Interviewer: The target is a bacterial protein annotated as containing a tetrapyrrole biosynthesis glutamyl-tRNA reductase dimerisation domain. Its site is helical, mixing nonpolar side chains with histidines and charged residues.

The target sequence, possibly a single domain, is: MSKLFFDQLLVLDEVEGEIKKIAKTREEKEELWGLVDEMVHHRVLGCVLDKLPRENHEEFLERFHAAPQDESLLDYLKEKIGDNIDELIRQEIGDLAFELLEDIRAEKK

The starting minibinder, 67 residues long, is: HKTFKEKLLERFKRDILKQARKQVNGAKKEEGDSIARQVMLRADMLSEESGVPLAEAYAIALEEYLS

The predicted pose of the binder on its target:
Amino acid sequence: MSKLFFDQLLVLDEVEGEIKKIAKTREEKEELWGLVDEMVHHRVLGCVLDKLPRENHEEFLERFHAAPQDESLLDYLKEKIGDNIDELIRQEIGDLAFELLEDIRAEKK
Amino acid sequence: HKTFKEKLLERFKRDILKQARKQVNGAKKEEGDSIARQVMLRADMLSEESGVPLAEAYAIALEEYLS
Repeated sequence: MSKLFFDQLLVLDEVEGEIKKIAKTREEKEELWGLVDEMVHHRVLGCVLDKLPRENHEEFLERFHAAPQDESLLDYLKEKIGDNIDELIRQEIGDLAFELLEDIRAEKK
Repeated sequence: HKTFKEKLLERFKRDILKQARKQVNGAKKEEGDSIARQVMLRADMLSEESGVPLAEAYAIALEEYLS
């Protein structure tokens, strides 16, 4: 996954392990993991926009587009939303991971 | 027969549409659903034309709507 401002919050080891088991080629593994990366990106963005006051959306999106790896973005979010944004992001990623594992396990059946 | 990649992509697109609907103002259900689909279609076009990942294309399309 590319480096993003929330990377230290991610726990996706089990999903990565399951993708390695079901992918038949290195190309398929990279494609599936790339898609997971996009889904994570989207879920975090959604969580942020759900909680961030509308007046702050444009500035956040501009800064995110300009430097998505900038760790000060998390500080900005804590200022505008509250210190619990870390936990909210972790919860969203945990929910996604659970959904993906269910999908992978259903595919194996 | 959908491949697993296709199944995941369908889930991803459902997530995108759902988020887009949340970001549309408090318009009536029919109007909000229509605008959310337009944002999703714009994101698809941007991704195909420029080759950027769909997640990035959605953020751009959403910013266009919000600005």

How is each mutant judged?

Designer: Against the incumbent, the best design so far, on which it is built. All structures and binding outcomes here are computed predictions, not measurements.

Interviewer: Binder L54, in helix 3, has a backbone hydrogen bond with target E38. Suppose someone swaps in L54K. Is that an upgrade?

Designer: No, a large predicted downgrade. The backbone bond survives, but binder A55 shifts its contact from target E38 to H42, and binder Q23 loses its hydrogen bond with target R54. Lysine forms no salt bridge with E38, so it may add charge without compensation.

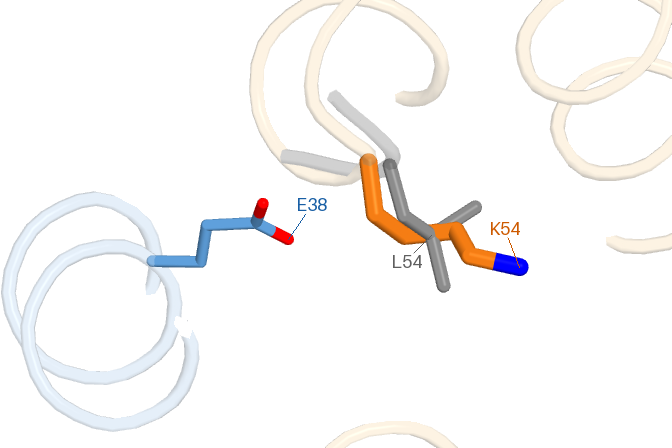
L54K beside target E38, with the old side chain gray, the new one orange and target residues blue. Throughout, dashed lines are the polar contacts of just the one model drawn; some don't hold up in repeat predictions, and the text doesn't count them.

Interviewer: Binder A55 rests against target E38 and H41. With A55F, how would the binder fare?

Designer: Better, by prediction, so this becomes the incumbent. The ring keeps those neighbours and reaches target M1, H42, L45 and F64. A larger nonpolar side chain probably fills space that alanine leaves empty.

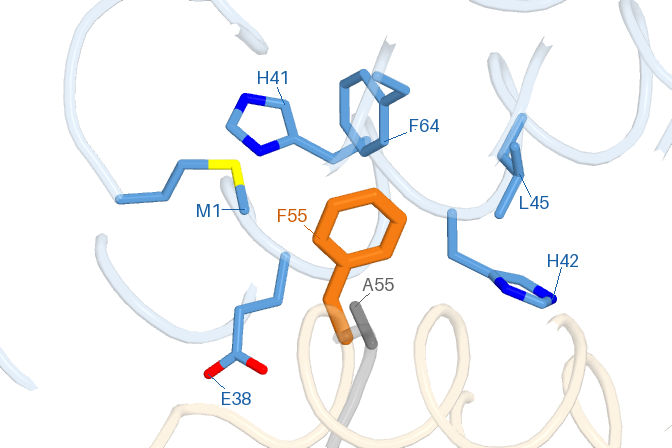
A55F among target M1, E38, H41, H42, L45 and F64.

Interviewer: Binder R11, in helix 1, touches target M39 and forms salt bridges with E99 and D103, while the binder's terminal S67 grazes target E58. What does R11K+S67N do to affinity?

Designer: It lowers predicted affinity. Lysine keeps the E99 bridge but misses D103, and asparagine still only brushes E58. Arginine's broad charged group may span the acids better, though neither substitution is tested alone.

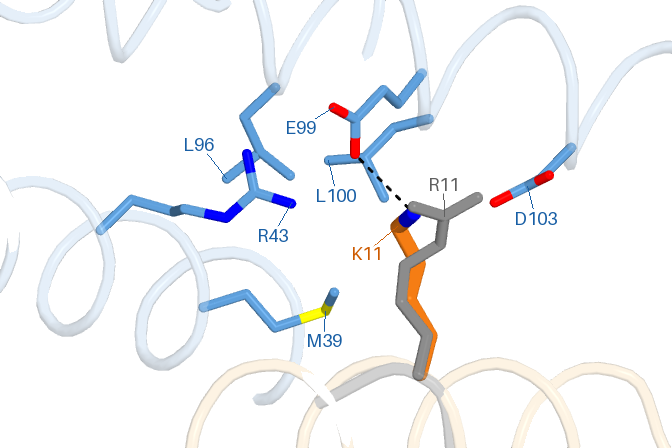
R11K near target M39, R43, E99 and D103.

Interviewer: Binder E56, in helix 3, touches target M1. Is E56D better, worse or a tie?

Designer: Far worse, as modelled. Aspartate has no stable target contact, and binder N25 leaves target R54. The charge is unchanged, so shorter reach or aspartate's poorer fit in helices may be responsible.

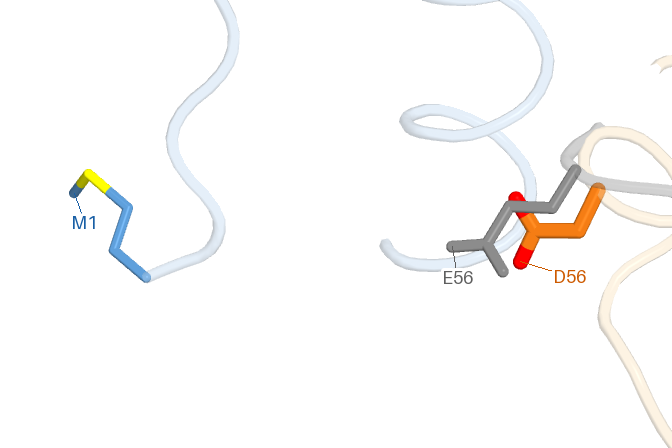
E56D beside target M1.

Interviewer: Binder F12, in helix 1, nestles among target L35, E38, M39 and H42. Would swapping in F12W be an upgrade?

Designer: No, a steep computed downgrade. Tryptophan retains E38 and M39 but loses L35 and H42, and binder Q23 loses hydrogen bonds with target R54 and H57. The bigger ring probably fits poorly and displaces the helix.

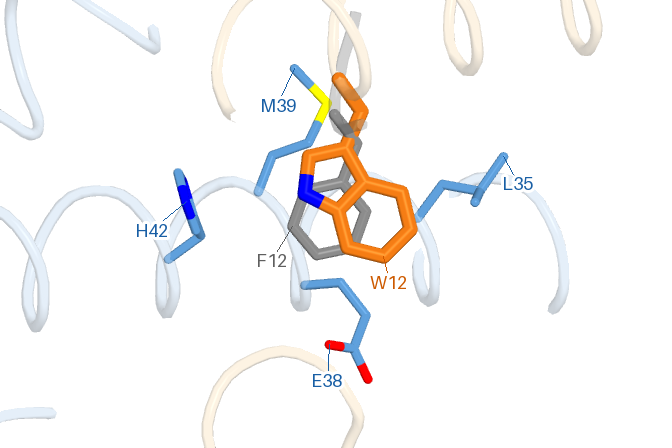
F12W among target L35, E38, M39 and H42.

Interviewer: A turn along from that phenylalanine, binder D15 has a salt bridge with target R43 and a backbone hydrogen bond with H42. How would a binder carrying F12Y+D15L fare?

Designer: Likely far worse than the incumbent. Tyrosine keeps the ring's contacts and adds a hydrogen bond to target E38, but leucine gives up the bridge and only skims H42. Losing the charge pair or burying a hydroxyl could each be costly, and this mutant cannot separate them.

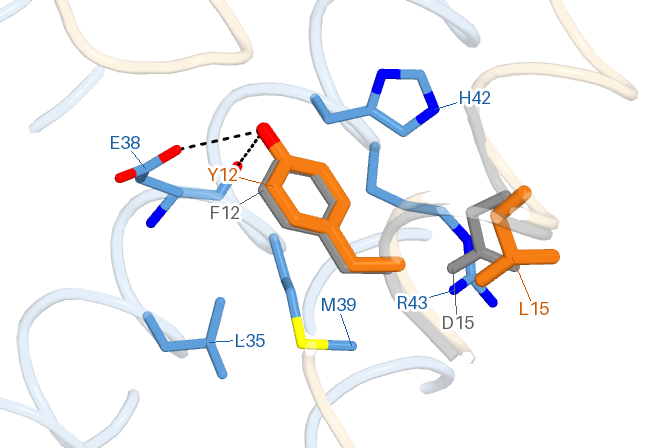
F12Y+D15L with target L35, E38, M39, H42 and R43.

Interviewer: Binder L54 still meets target E38 through a backbone bond. What does L54Y do to affinity?

Designer: Predicted affinity drops sharply. That bond persists, but binder P53 loses contact with E38, and binder D15 its bond with target H42. Since lysine also fares badly, leucine may help seat the start of helix 3, although its direct contacts don't explain the loss.

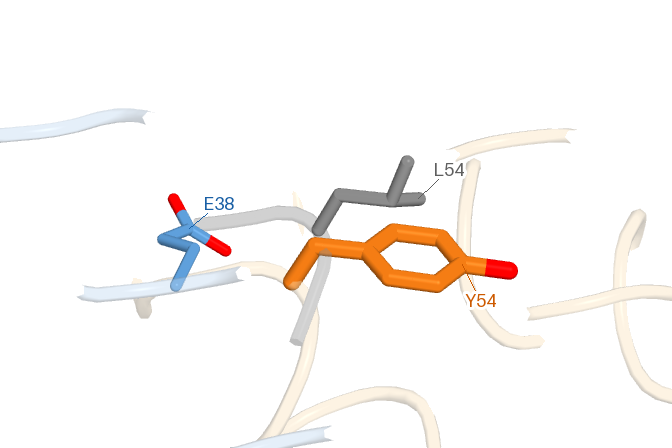
L54Y beside target E38.

Interviewer: Binder L62, in helix 3, leans on target L61, and binder S67 brushes target E58. How would you tag L62V+S67M: better, worse or tie?

Designer: Worse, by a wide predicted margin. Neither new residue holds a target contact, and binder K22 and N25 let go of target R54. Valine may be too short to reach L61, but methionine could share the blame.

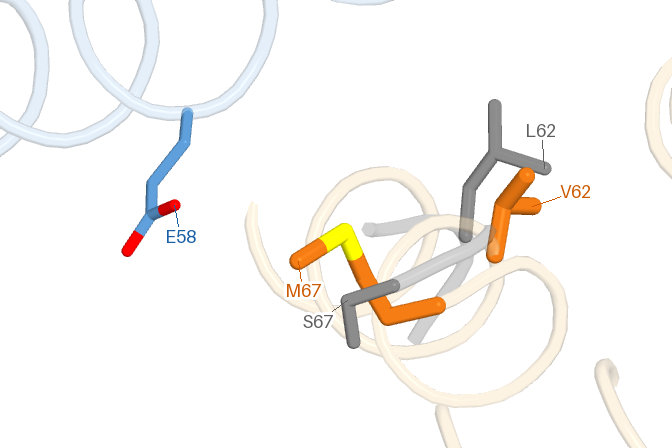
L62V+S67M near target E58, with the old binder laid onto the new pose.

Interviewer: Binder K7, in helix 1, forms a salt bridge with target E107. Suppose it becomes K7A. An upgrade?

Designer: No, a predicted downgrade. Alanine has neither the charge nor the reach to engage E107, which suggests that this bridge contributes even at the interface's edge.

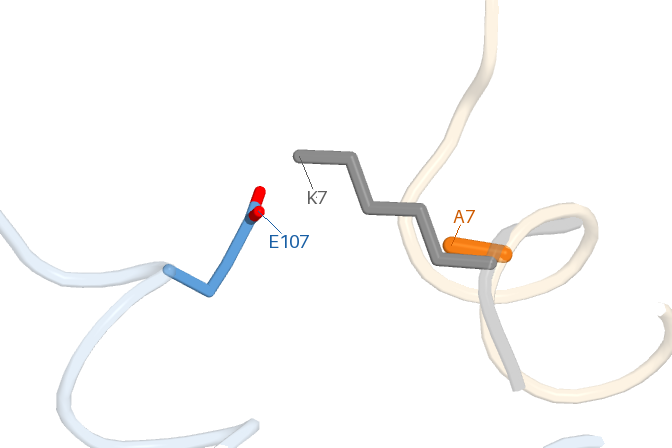
K7A beside target E107.

Interviewer: Binder F4, in helix 1, touches target L32, D103, I104 and E107, while binder F55 spans the patch around target H41, L45 and F64. How would F4L+F55V fare?

Designer: Likely on par with the incumbent, which stays. Leucine keeps the contacts of F4 and adds target I22. Valine holds H41, L45 and F64 but loses target M1, E38 and H42. Neither position seems to demand a ring, though a gain at one could mask a loss at the other.

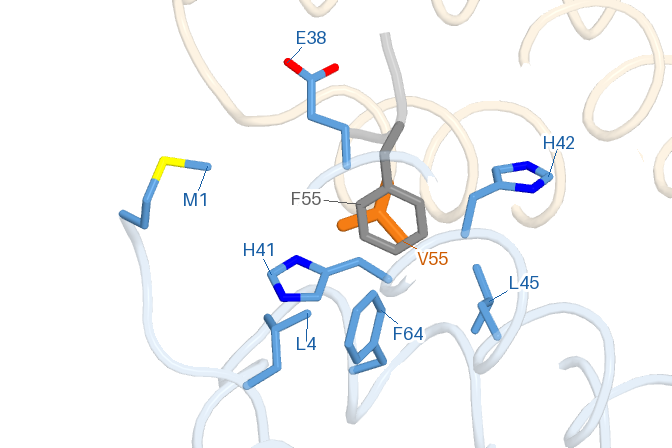
F55V with target residues including E38, H41, H42, L45 and F64.

Interviewer: Binder E56 lies against target M1. What does E56F do to affinity?

Designer: It lowers the computed affinity. The ring settles on target H65 instead, while binder K22 and Q23 lose their backbone bonds with target R54. The new packing apparently fails to make up for changes elsewhere.

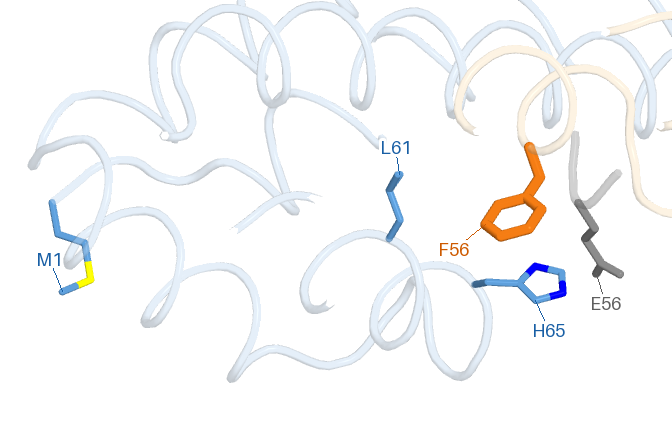
E56F with target M1, L61 and H65.

Interviewer: Binder F12 sits against target L35, E38, M39 and H42. Better, worse or tie for F12K?

Designer: Much worse, in the prediction. Lysine gains a salt bridge with E38 and keeps M39, but loses L35 and H42. A charge pair seems a poor replacement for a well-fitted nonpolar ring.

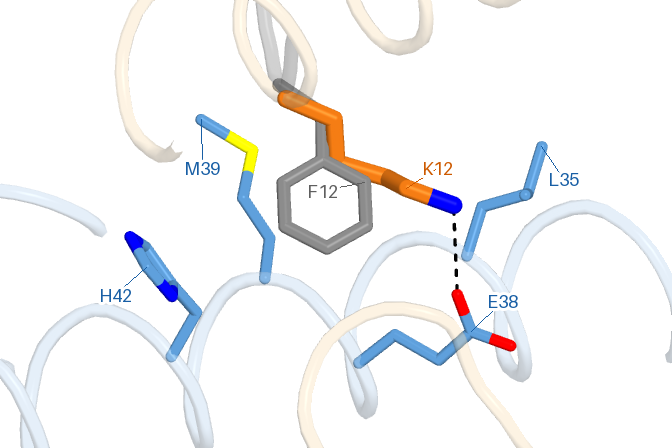
F12K among target L35, E38, M39 and H42.

Interviewer: Binder A59, in helix 3, touches target H65 and shares a backbone hydrogen bond with it. Would A59V be an upgrade?

Designer: Yes, a predicted upgrade, and it joins A55F in the incumbent. Valine loses the hydrogen bond but touches both H65 and target F64, while binder L66 gains target H57. A little more nonpolar bulk probably tightens the packing.

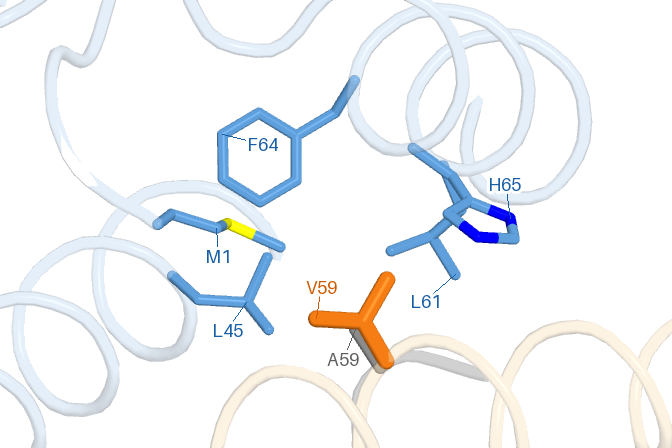
A59V with target L45, L61, F64 and H65.

Interviewer: In this incumbent, binder F12 has the same target neighbours. How would F12K fare here?

Designer: Likely far worse again. Lysine pairs with target E38 and loses L35 and H42, as before. The change in helix 3 doesn't appear to lessen the need for phenylalanine in helix 1.

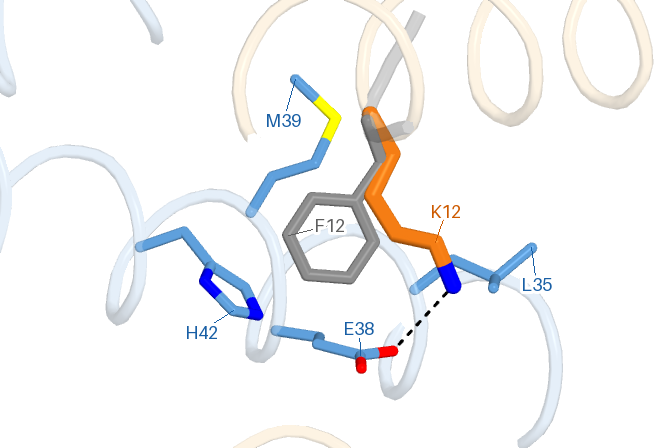
F12K with target L35, E38, M39 and H42.

Interviewer: Binder D15 pairs with target R43. Binder E63, in helix 3, hydrogen bonds to target H65 but lies against the like-charged target E62. What does D15E+E63I do to affinity?

Designer: It raises predicted affinity, and both substitutions enter the incumbent. E15 keeps the R43 bridge, though it approaches the target's acidic E99. I63 gives up the hydrogen bond and fits against target L61, E62 and H65. Trading repulsion for nonpolar contact plausibly helps, as might glutamate's preference for helices, but neither substitution can take sole credit.

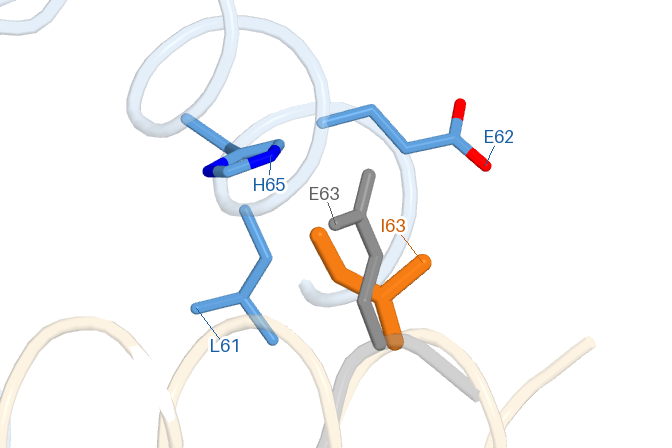
E63I with target L61, E62 and H65.

Interviewer: Binder E15 now bridges to target R43, and binder E56 only grazes target H65. Which tag suits E15F+E56A: better, worse or tie?

Designer: Worse, and the predicted loss is large. Phenylalanine lies on target M39, H42 and R43 without the salt bridge, and alanine makes no lasting contact. This echoes the mutant containing D15L, but other replacements of E56 also fare poorly, so either substitution could be responsible.

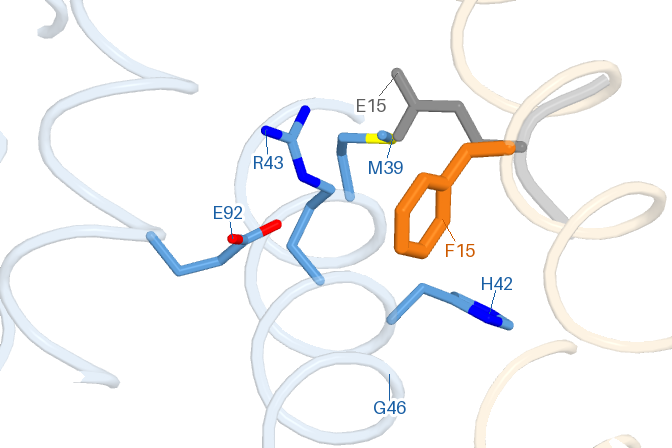
E15F near target M39, H42, R43 and G46.

Interviewer: Which design comes out best overall?

Designer: The one carrying D15E+A55F+A59V+E63I. It is predicted to bind far better than the start, with a confidently modelled interface.

Its sequence is: HKTFKEKLLERFKREILKQARKQVNGAKKEEGDSIARQVMLRADMLSEESGVPLFEAYVIALIEYLS

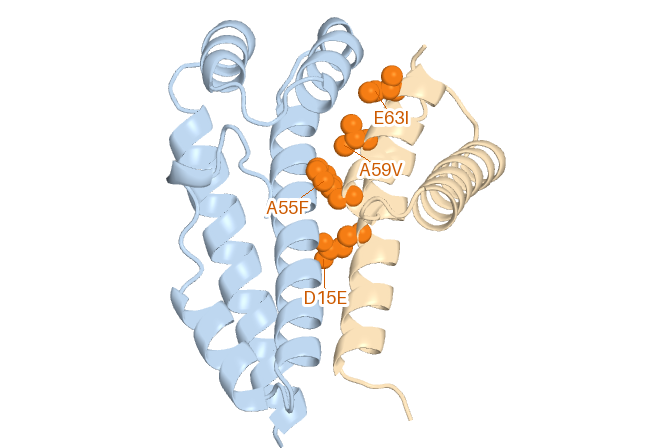
The final complex, with the target pale blue, the binder pale orange and side chains that differ from the start as orange spheres.

Interviewer: What does this target want from a binder?

Designer: The predictions favor nonpolar packing from two helices, flanked by charge pairs. On helix 1, they favor phenylalanine at 12 against target L35, M39 and H42, while position 4 may accept leucine as well as phenylalanine. Binder K7 pairs with target E107. With less certainty, because the evidence comes from paired substitutions, they favor arginine at 11 for target E99 and D103, and an acid at 15 for target R43.

On helix 3, they favor nonpolar side chains larger than alanine at 55 and 59, near target F64, and probably leucine at 62 and isoleucine at 63, against target L61. Binder L54 and E56 are best kept despite their modest contacts. They disfavor enlarging or charging position 12 and giving up the helix 1 salt bridges, even when the replacement makes new contacts.